User: An isoleucine surrounded by acidic side chains marks this site on a helix-hairpin-helix domain-containing protein from Streptosporangiaceae.

The target sequence is: MVAWLAIANSYEHPVPGVPAAIMVVGLFGSWIGGTIHSLLIRATVFEARVVEQTPNEQALERARYRRQLRKEARELVIRDPALAKELRVGRPDLPRQYDDGGLIDFNHAPARVIGTVPGMTPDLVDRVLSARRESGLFTSAEELSITLDLPVDLNDELGEYSVYLP

The starting minibinder, 89 residues long, is: PSPEENARLQKELDALVRENTAMMRDMLQRAYALGTPIANAIIQSLQAIYATMRKIYKADIPNETKIYLVEQLEKILKELDKILKAHEN

Predicted complex (target, then binder):
């Protein structure tokens, strides 16, 4: 594209014996044709890209989207915990419209929901519920892990999926 | 290090992590009971130290290095414990 415009602009001395009008029309026609062709290629590539998403690409896109939703919901919990609680962030067991990307509120969710976190065994779920009743609510996954001496393997899953509403 | 030496270092690392986690748990309980602004700052520090220790534990570095770094975290924990004790009395 740019090379065509540079070539057209550098013509100062038309070929002898050829009318200058014919040369100018030819160069201008090539420039217009190149521009239209580029626009068509861009439209075709954009359309093909949308049509050609594979199941794996769709799955990856959904996973990135779900991760973004979790990030946004965590920010909401920090910024406005009352609104996060009203929207039932971390409570997939309750009717709600807000999609938090799969967060689980370890302070309020029932045993069944807490147990869906990979690595949360029935024993660990019972320990979370007991600590919740006896010691009150947790503020972070780190606090929960320290208090309950949770397995190393669980820390990543808690960091990804756990939330702690007041 | 040999496979046998590395296994011994892993056992030492696991013990050190367990000891530090137990110290942090004790300090959390005491800090919550105290409830002062300095105790709250200690609670936040303990959470940060725990997260750092877990990152060290998972890192792709030699066990000797992990032990050294976790020992540095233990020194910090002991200083925080001194501060906590000073405010408990």
């Amino acid at each position: 594209m740019v090379a065509w415009l540079a070539i057209a602009n550098s013509y100062e001395h038309p070929v002898p014996g050829v009318p200058a009008a014919i040369m100018v029309v030819g160069l201008f026609g090539s420039w217009i044709g190149g521009t239209i062709h580029s626009l068509l290629i861009r439209a075709t590539v954009f359309e093909a890209r949308v049509v050609e998403q594979t199941p794996n690409e769709q799955a990856l896109e959904r996973a990135r989207y779900r991760r973004q939703l979790r990030k946004e919901a965590r920010e909401l919990v920090i910024r406005d915990p009352a609104l996060a609680k009203e929207l039932r962030v971390g409570r997939p067991d309750l009717p709600r419209q807000y999609d938090d990307g799969g967060l689980i509120d370890f302070n309020h969710a029932p045993a069944r929901v807490i147990g869906t976190v990979p690595g949360m065994t029935p024993d660990l779920v019972d320990r979370v519920l007991s600590a919740r009743r006896e010691s009150g609510l947790f503020t972070s996954a780190e606090e929960l892990s320290i208090t309950l001496d949770l397995p190393v393997d669980l820390n990543d899953e808690l960091g990804e999926y756990s939330v702690y509403l007041p | 290090p040999s496979p046998e030496e590395n296994a011994r270092l892993q056992k030492e690392l696991d013990a050190l992590v367990r000891e530090n986690t137990a110290m942090m748990r004790d300090m959390l309980q005491r800090a919550y009971a105290l409830g002062t602004p300095i105790a709250n700052a200690i609670i936040q520090s303990l959470q940060a130290i725990y997260a750092t220790m877990r990152k060290i534990y998972k890192a792709d570095i030699p066990n000797e290095t992990k032990i050294y770094l976790v020992e540095q975290l233990e020194k910090i924990l002991k200083e925080l414990d001194k501060i906590l004790k000073a405010h408990e009395n």

How are its mutants judged?

Expert: Each is made from the running best and compared with it. All structures and effects here are computed, not measured.

User: Binder Thr21, in helix 1, only grazes target Ile146 and Asp149. Does T21E disrupt association with the target?

Expert: Yes, predicted association is disrupted, so the starting design stays. The mutant has no reliable pose, though repulsion between the new glutamate and target Asp149 is a possible cause.

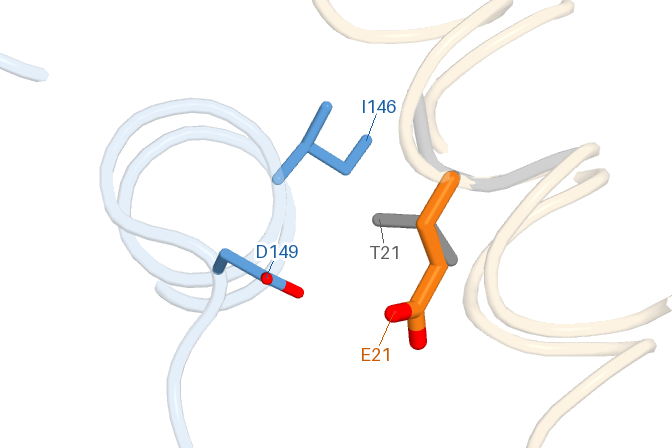
T21E is overlaid on the earlier pose near target Ile146 and Asp149, with the old side chain gray, the new one orange and target residues blue. Dashes in these pictures mark polar contacts in a single prediction; the text follows the consensus of the predictions, so the two can differ.

User: Binder Tyr50, in helix 2, rests against target Glu142, Ser145 and Ile146. Would Y50I be preferred over the running best?

Expert: No, the running best is predicted to bind far better. The mutant cannot be placed with confidence, but a short, branched isoleucine probably cannot cover the surface that the ring spans.

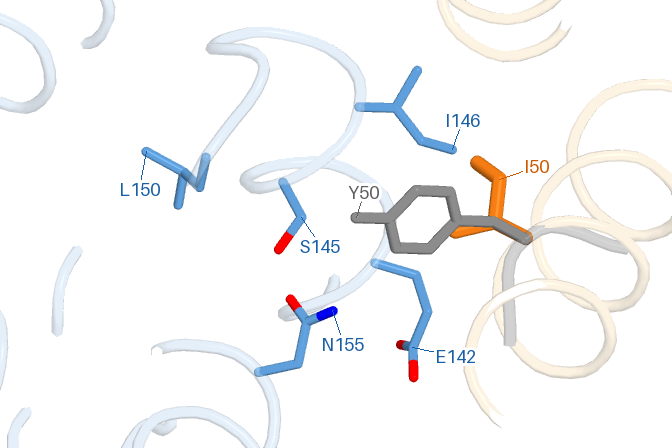
Y50I is overlaid on the earlier pose beside target Glu142, Ser145 and Ile146.

User: Binder Leu46, in helix 2, just brushes target Ile146. Explain whether L46G gains or loses affinity.

Expert: It loses much of its predicted affinity and has no dependable pose. So light a contact hardly explains this; glycine may destabilize the helix or leave a gap within the binder.

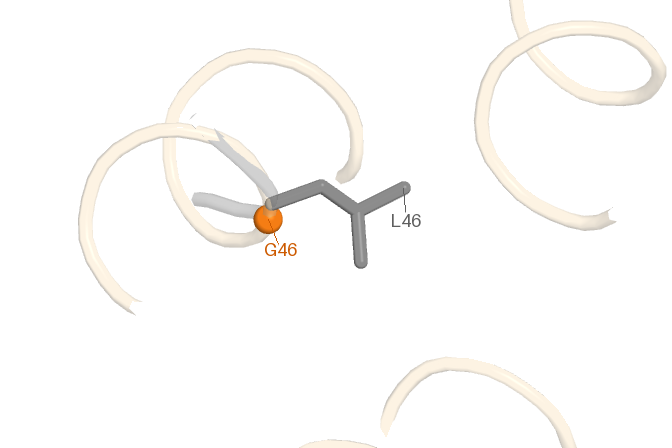
L46G is overlaid on the earlier pose, with no target residue close enough to draw.

User: Binder Tyr32, in helix 1, lies against target Glu143 and hydrogen-bonds to it. Does Y32K disrupt association?

Expert: No, predicted association is strongly promoted, and this mutant becomes the running best. Lys32 forms a salt bridge with Glu143, while binder Gln47 gains a hydrogen bond to target Thr139. A positive charge likely suits the carboxylate better than a neutral hydroxyl does.

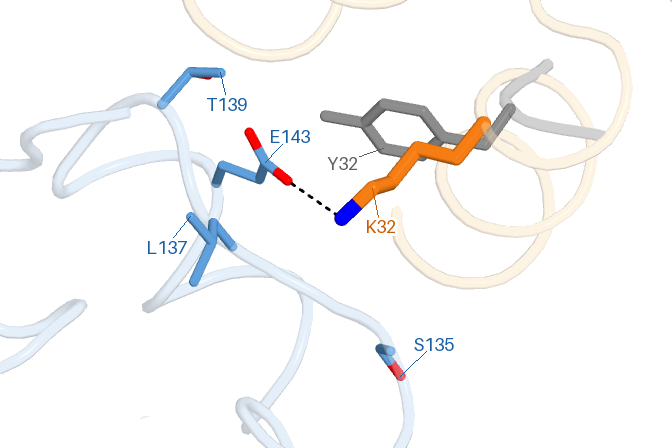
Y32K appears with target Thr139 and Glu143.

User: Binder Leu28, in helix 1, sits against target Glu143 and Ile146. Would L28H be preferred?

Expert: No, the running best is expected to bind better. His28 touches and hydrogen-bonds to Glu143 but leaves Ile146, and binder Gln47 trades its bond to target Thr139 for contact with Glu143. The new polar bond seems a poor exchange for nonpolar packing.

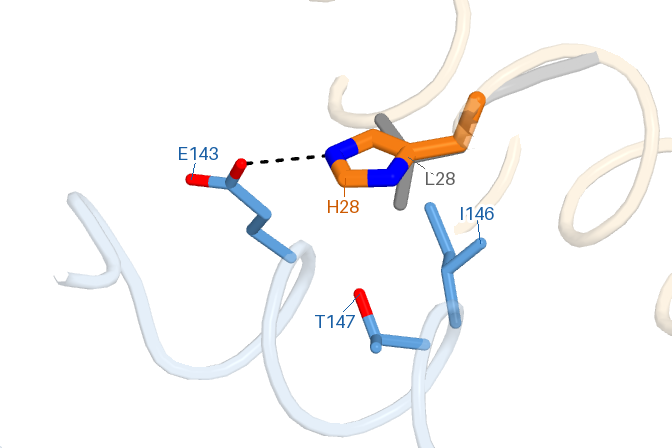
L28H appears near target Glu143, Ile146 and Thr147, with the old binder overlaid on the new pose.

User: Binder Arg25, in helix 1, lies across target Ile146 and Thr147. Does R25Y gain or lose affinity?

Expert: It loses predicted affinity. Tyr25 touches the same two residues, the pose shifts, and binder Met24 gains contact with Ile146. These contacts do not explain the loss.

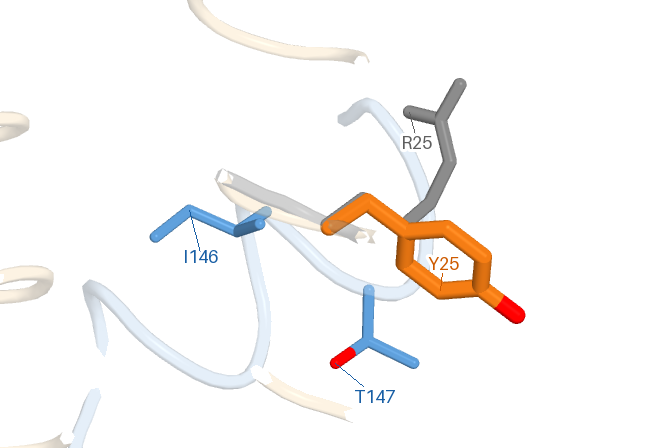
R25Y appears beside target Ile146 and Thr147, with the old binder overlaid on the new pose.

User: Does trimming that same arginine with R25A disrupt association?

Expert: Yes, modelled association is severely disrupted. Ala25 reaches target Ile146 but not Thr147, and binder Gln47 loses its hydrogen bond to target Thr139. A methyl group is probably too short to cover this patch.

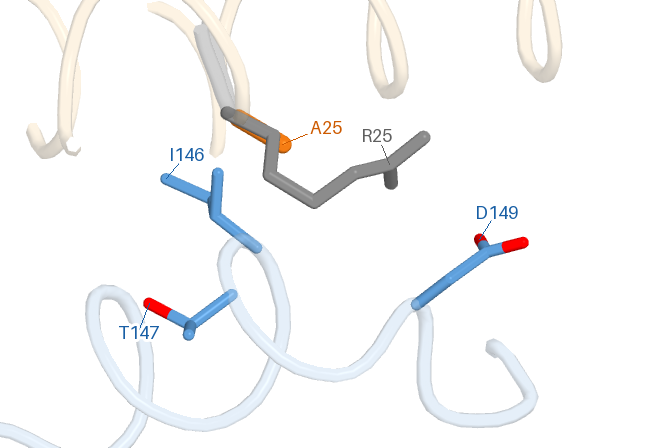
R25A is shown with target Ile146, Thr147 and Asp149.

User: Back at binder Thr21, which skims target Ile146 and Asp149, would T21L be preferred?

Expert: No, neither is predicted to bind better, so threonine stays. Leu21 makes no lasting target contact. In a shifted pose, binder Arg54 gains contact with target Val152, a hydrogen bond to Asn155 and a salt bridge with Asp156, while binder Tyr50 loses its hydrogen bond to Asn155. These changes may offset each other.

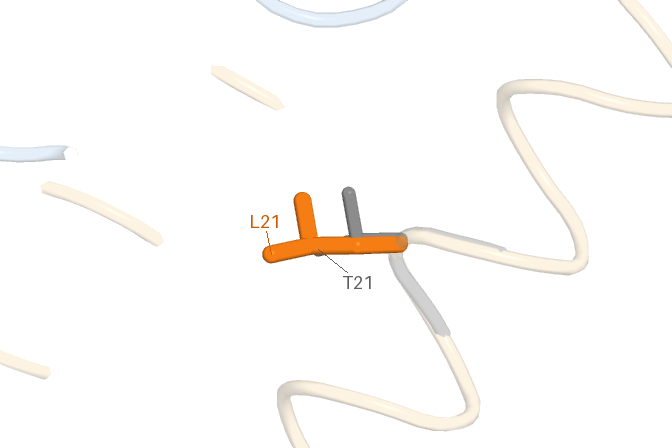
T21L is shown with the old binder overlaid on the new pose and no target residue near enough to draw.

User: Binder Gln47, in helix 2, hydrogen-bonds to target Thr139 and Ser140 and touches Glu142. Explain whether Q47F gains or loses affinity.

Expert: It gains predicted affinity and becomes the running best. Phe47 gives up those bonds to the loop and lies against Glu142, Glu143 and Ile146 in the target helix. Covering the isoleucine and the glutamates' carbon stems likely outweighs hydrogen bonds that water can also supply.

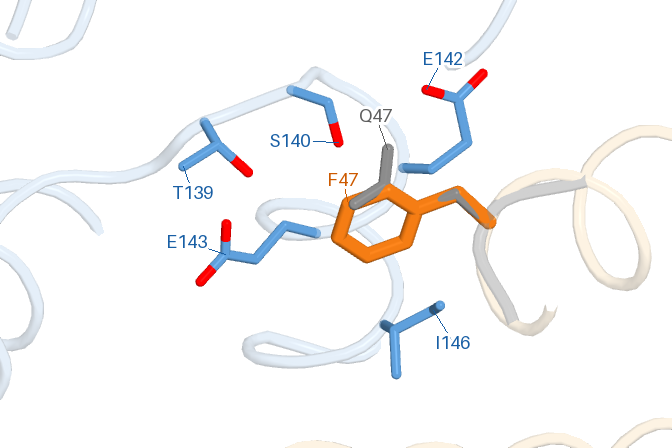
Q47F appears among target Thr139, Ser140, Glu142, Glu143 and Ile146, with the old binder overlaid on the new pose.

User: Binder Arg25 now forms a salt bridge with target Asp149 besides touching Ile146 and Thr147. Does R25F disrupt association?

Expert: No, predicted association is essentially unaffected, and arginine stays. Phe25 keeps Ile146 and Thr147 without the salt bridge, and binder Leu28 loses contact with Ile146. Ring packing may compensate, though the similar tyrosine fares worse in the earlier background.

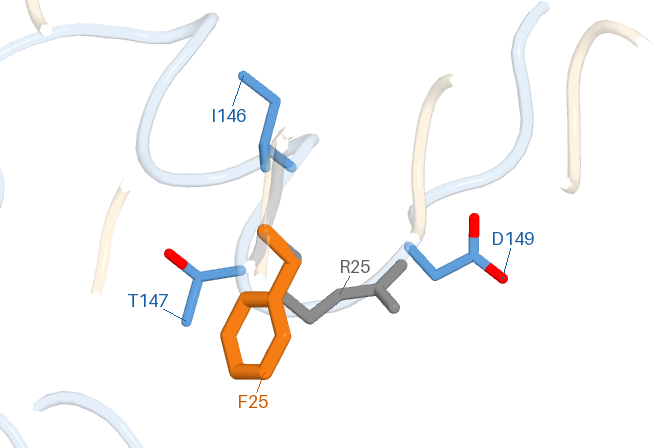
R25F is shown beside target Ile146, Thr147 and Asp149.

User: Binder Phe47 covers target Glu142, Glu143 and Ile146. Would F47N be preferred?

Expert: No, the running best is computed to bind better. The pose shifts, and Asn47 touches Glu142 and hydrogen-bonds to target Ser140 and the Glu143 backbone. Like glutamine, it misses Ile146, again suggesting that nonpolar coverage matters more here.

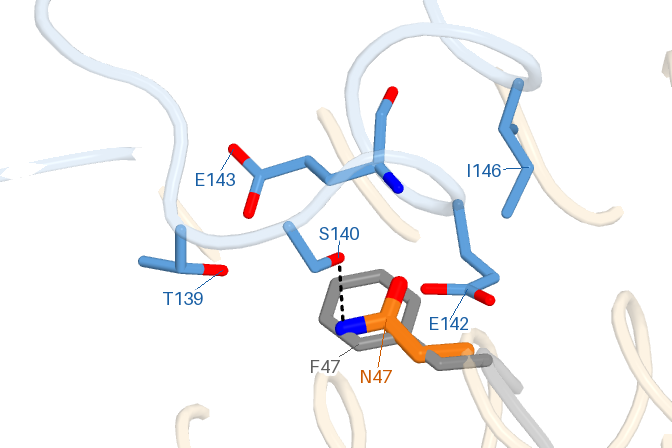
F47N appears with target Ser140, Glu142, Glu143 and Ile146.

User: Binder Ile49, in helix 2, has no consistent target contact. Does I49T gain or lose affinity?

Expert: Neither; predicted affinity is conserved, and isoleucine stays. Thr49 also lacks a regular partner on the target, which probably explains the tolerance.

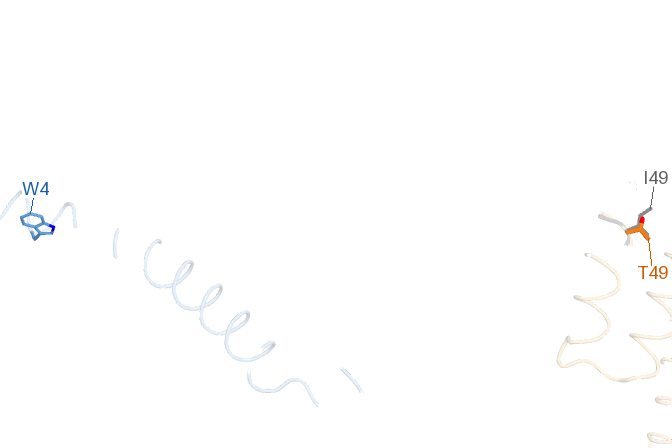
I49T is drawn with target Trp4.

User: Binder Ile76, in helix 3, also makes no lasting target contact. Does I76V disrupt association?

Expert: No, modelled association is about the same, and the replacement is not kept. Val76 likewise stays out of the interface, and losing one carbon presumably disturbs little.

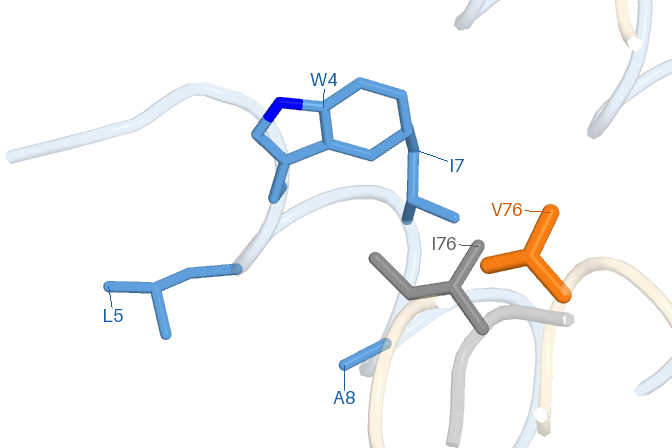
I76V is drawn with target Trp4, Leu5, Ile7 and Ala8.

User: R25G removes the binder side chain that spans target Ile146, Thr147 and Asp149. Would it be preferred?

Expert: No, the running best is predicted to bind better. Gly25 scarcely reaches Ile146, and binder Leu28 loses contact with that residue. As with alanine, lost coverage is the likely cost.

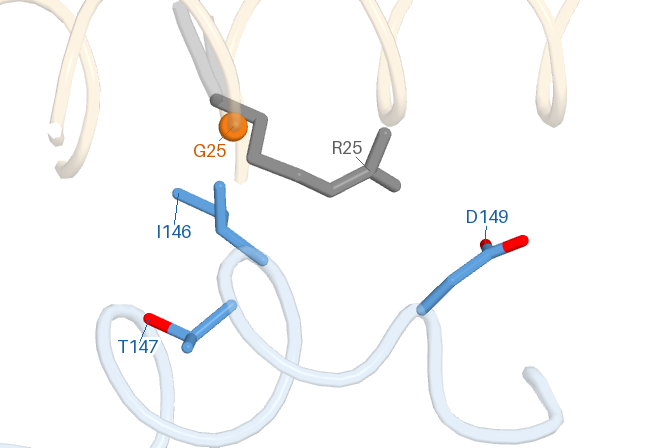
R25G appears beside target Ile146, Thr147 and Asp149.

User: Binder Ala51, in helix 2, lightly touches target Glu142. Explain whether A51H gains or loses affinity.

Expert: Neither; computed affinity is conserved, so alanine stays. His51 hydrogen-bonds to Glu142 in a shifted pose, perhaps only repaying the cost of displacing water.

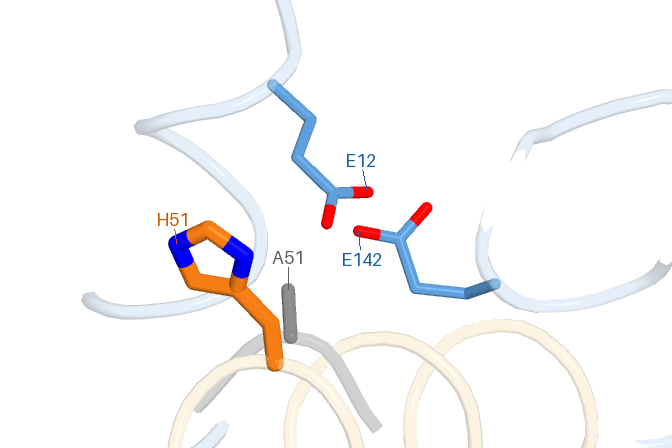
A51H is shown with target Glu12 and Glu142.

User: Does R25M, replacing the binder's arginine over target Ile146, Thr147 and Asp149, disrupt association?

Expert: Yes, predicted association is disrupted. Met25 touches Ile146 and Asp149 but loses both Thr147 and the salt bridge. Since phenylalanine manages without a charge, the missing bridge is unlikely to be the whole reason.

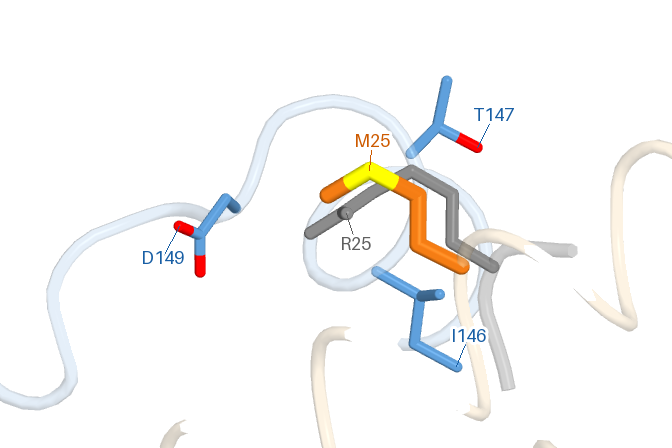
R25M is drawn with target Ile146, Thr147 and Asp149.

User: Binder Arg54, in helix 2, leans on target Asn155. Would R54A be preferred?

Expert: Yes, it is predicted to bind far better and becomes the running best. Ala54 still touches Asn155, and the pose shifts so that binder Val17 and Tyr50 meet target Val152, while binder Ala51 settles against target Glu142. Removing a bulky side chain probably lets the surfaces fit more closely.

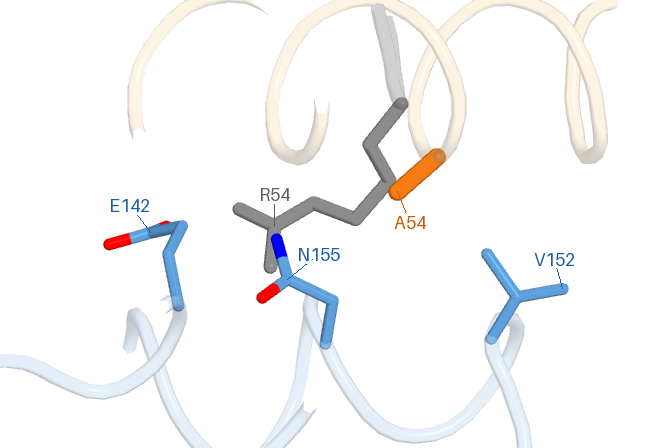
R54A appears with target Glu142, Val152 and Asn155.

User: Binder Lys58, in helix 2, forms a salt bridge with target Asp156. Does K58S gain or lose affinity?

Expert: Neither; predicted affinity is conserved, and lysine stays. Ser58 only grazes Asp156, suggesting that this bridge contributes little.

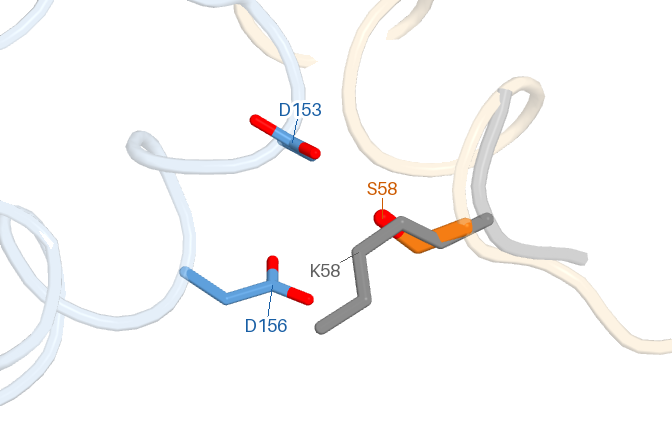
K58S is shown near target Asp153 and Asp156.

User: Which design is best overall?

Expert: Y32K/Q47F/R54A, which has a confidently modelled interface and is predicted to bind far better than the start.

Its sequence is: PSPEENARLQKELDALVRENTAMMRDMLQRAKALGTPIANAIIQSLFAIYATMAKIYKADIPNETKIYLVEQLEKILKELDKILKAHEN

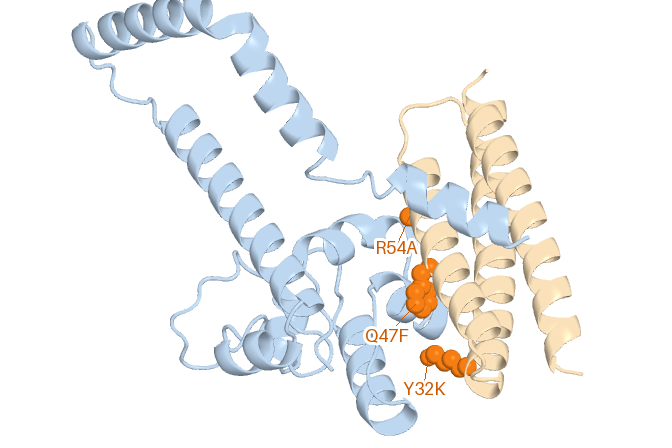
The whole final complex shows the target in pale blue, the binder in pale orange and the side chains that differ from the start as orange spheres.

User: What does this target want from a binder?

Expert: The predictions favor enclosing target Ile146 with nonpolar surface, supplied by binder Met24, Leu28, Phe47, Tyr50 and the stem of Arg25. Aromatic rings do best at binder positions 47 and 50, and leucine beats histidine at 28. Position 25 suits arginine, which also pairs with target Asp149; only phenylalanine matches it among the replacements tried.

They also favor lysine at binder position 32, opposite target Glu143, and a small residue at 54, which appears to let binder Val17 and Tyr50 join Tyr57 around target Val152. Positive charge therefore helps only in particular places, even on this acidic surface, and the charge at 58 seems dispensable.

The predictions argue against glutamate at binder position 21, glycine at 46, isoleucine at 50, polar amides at 47, and very short side chains, methionine or tyrosine at 25. They also discourage giving up contact with target Ile146 to gain a hydrogen bond.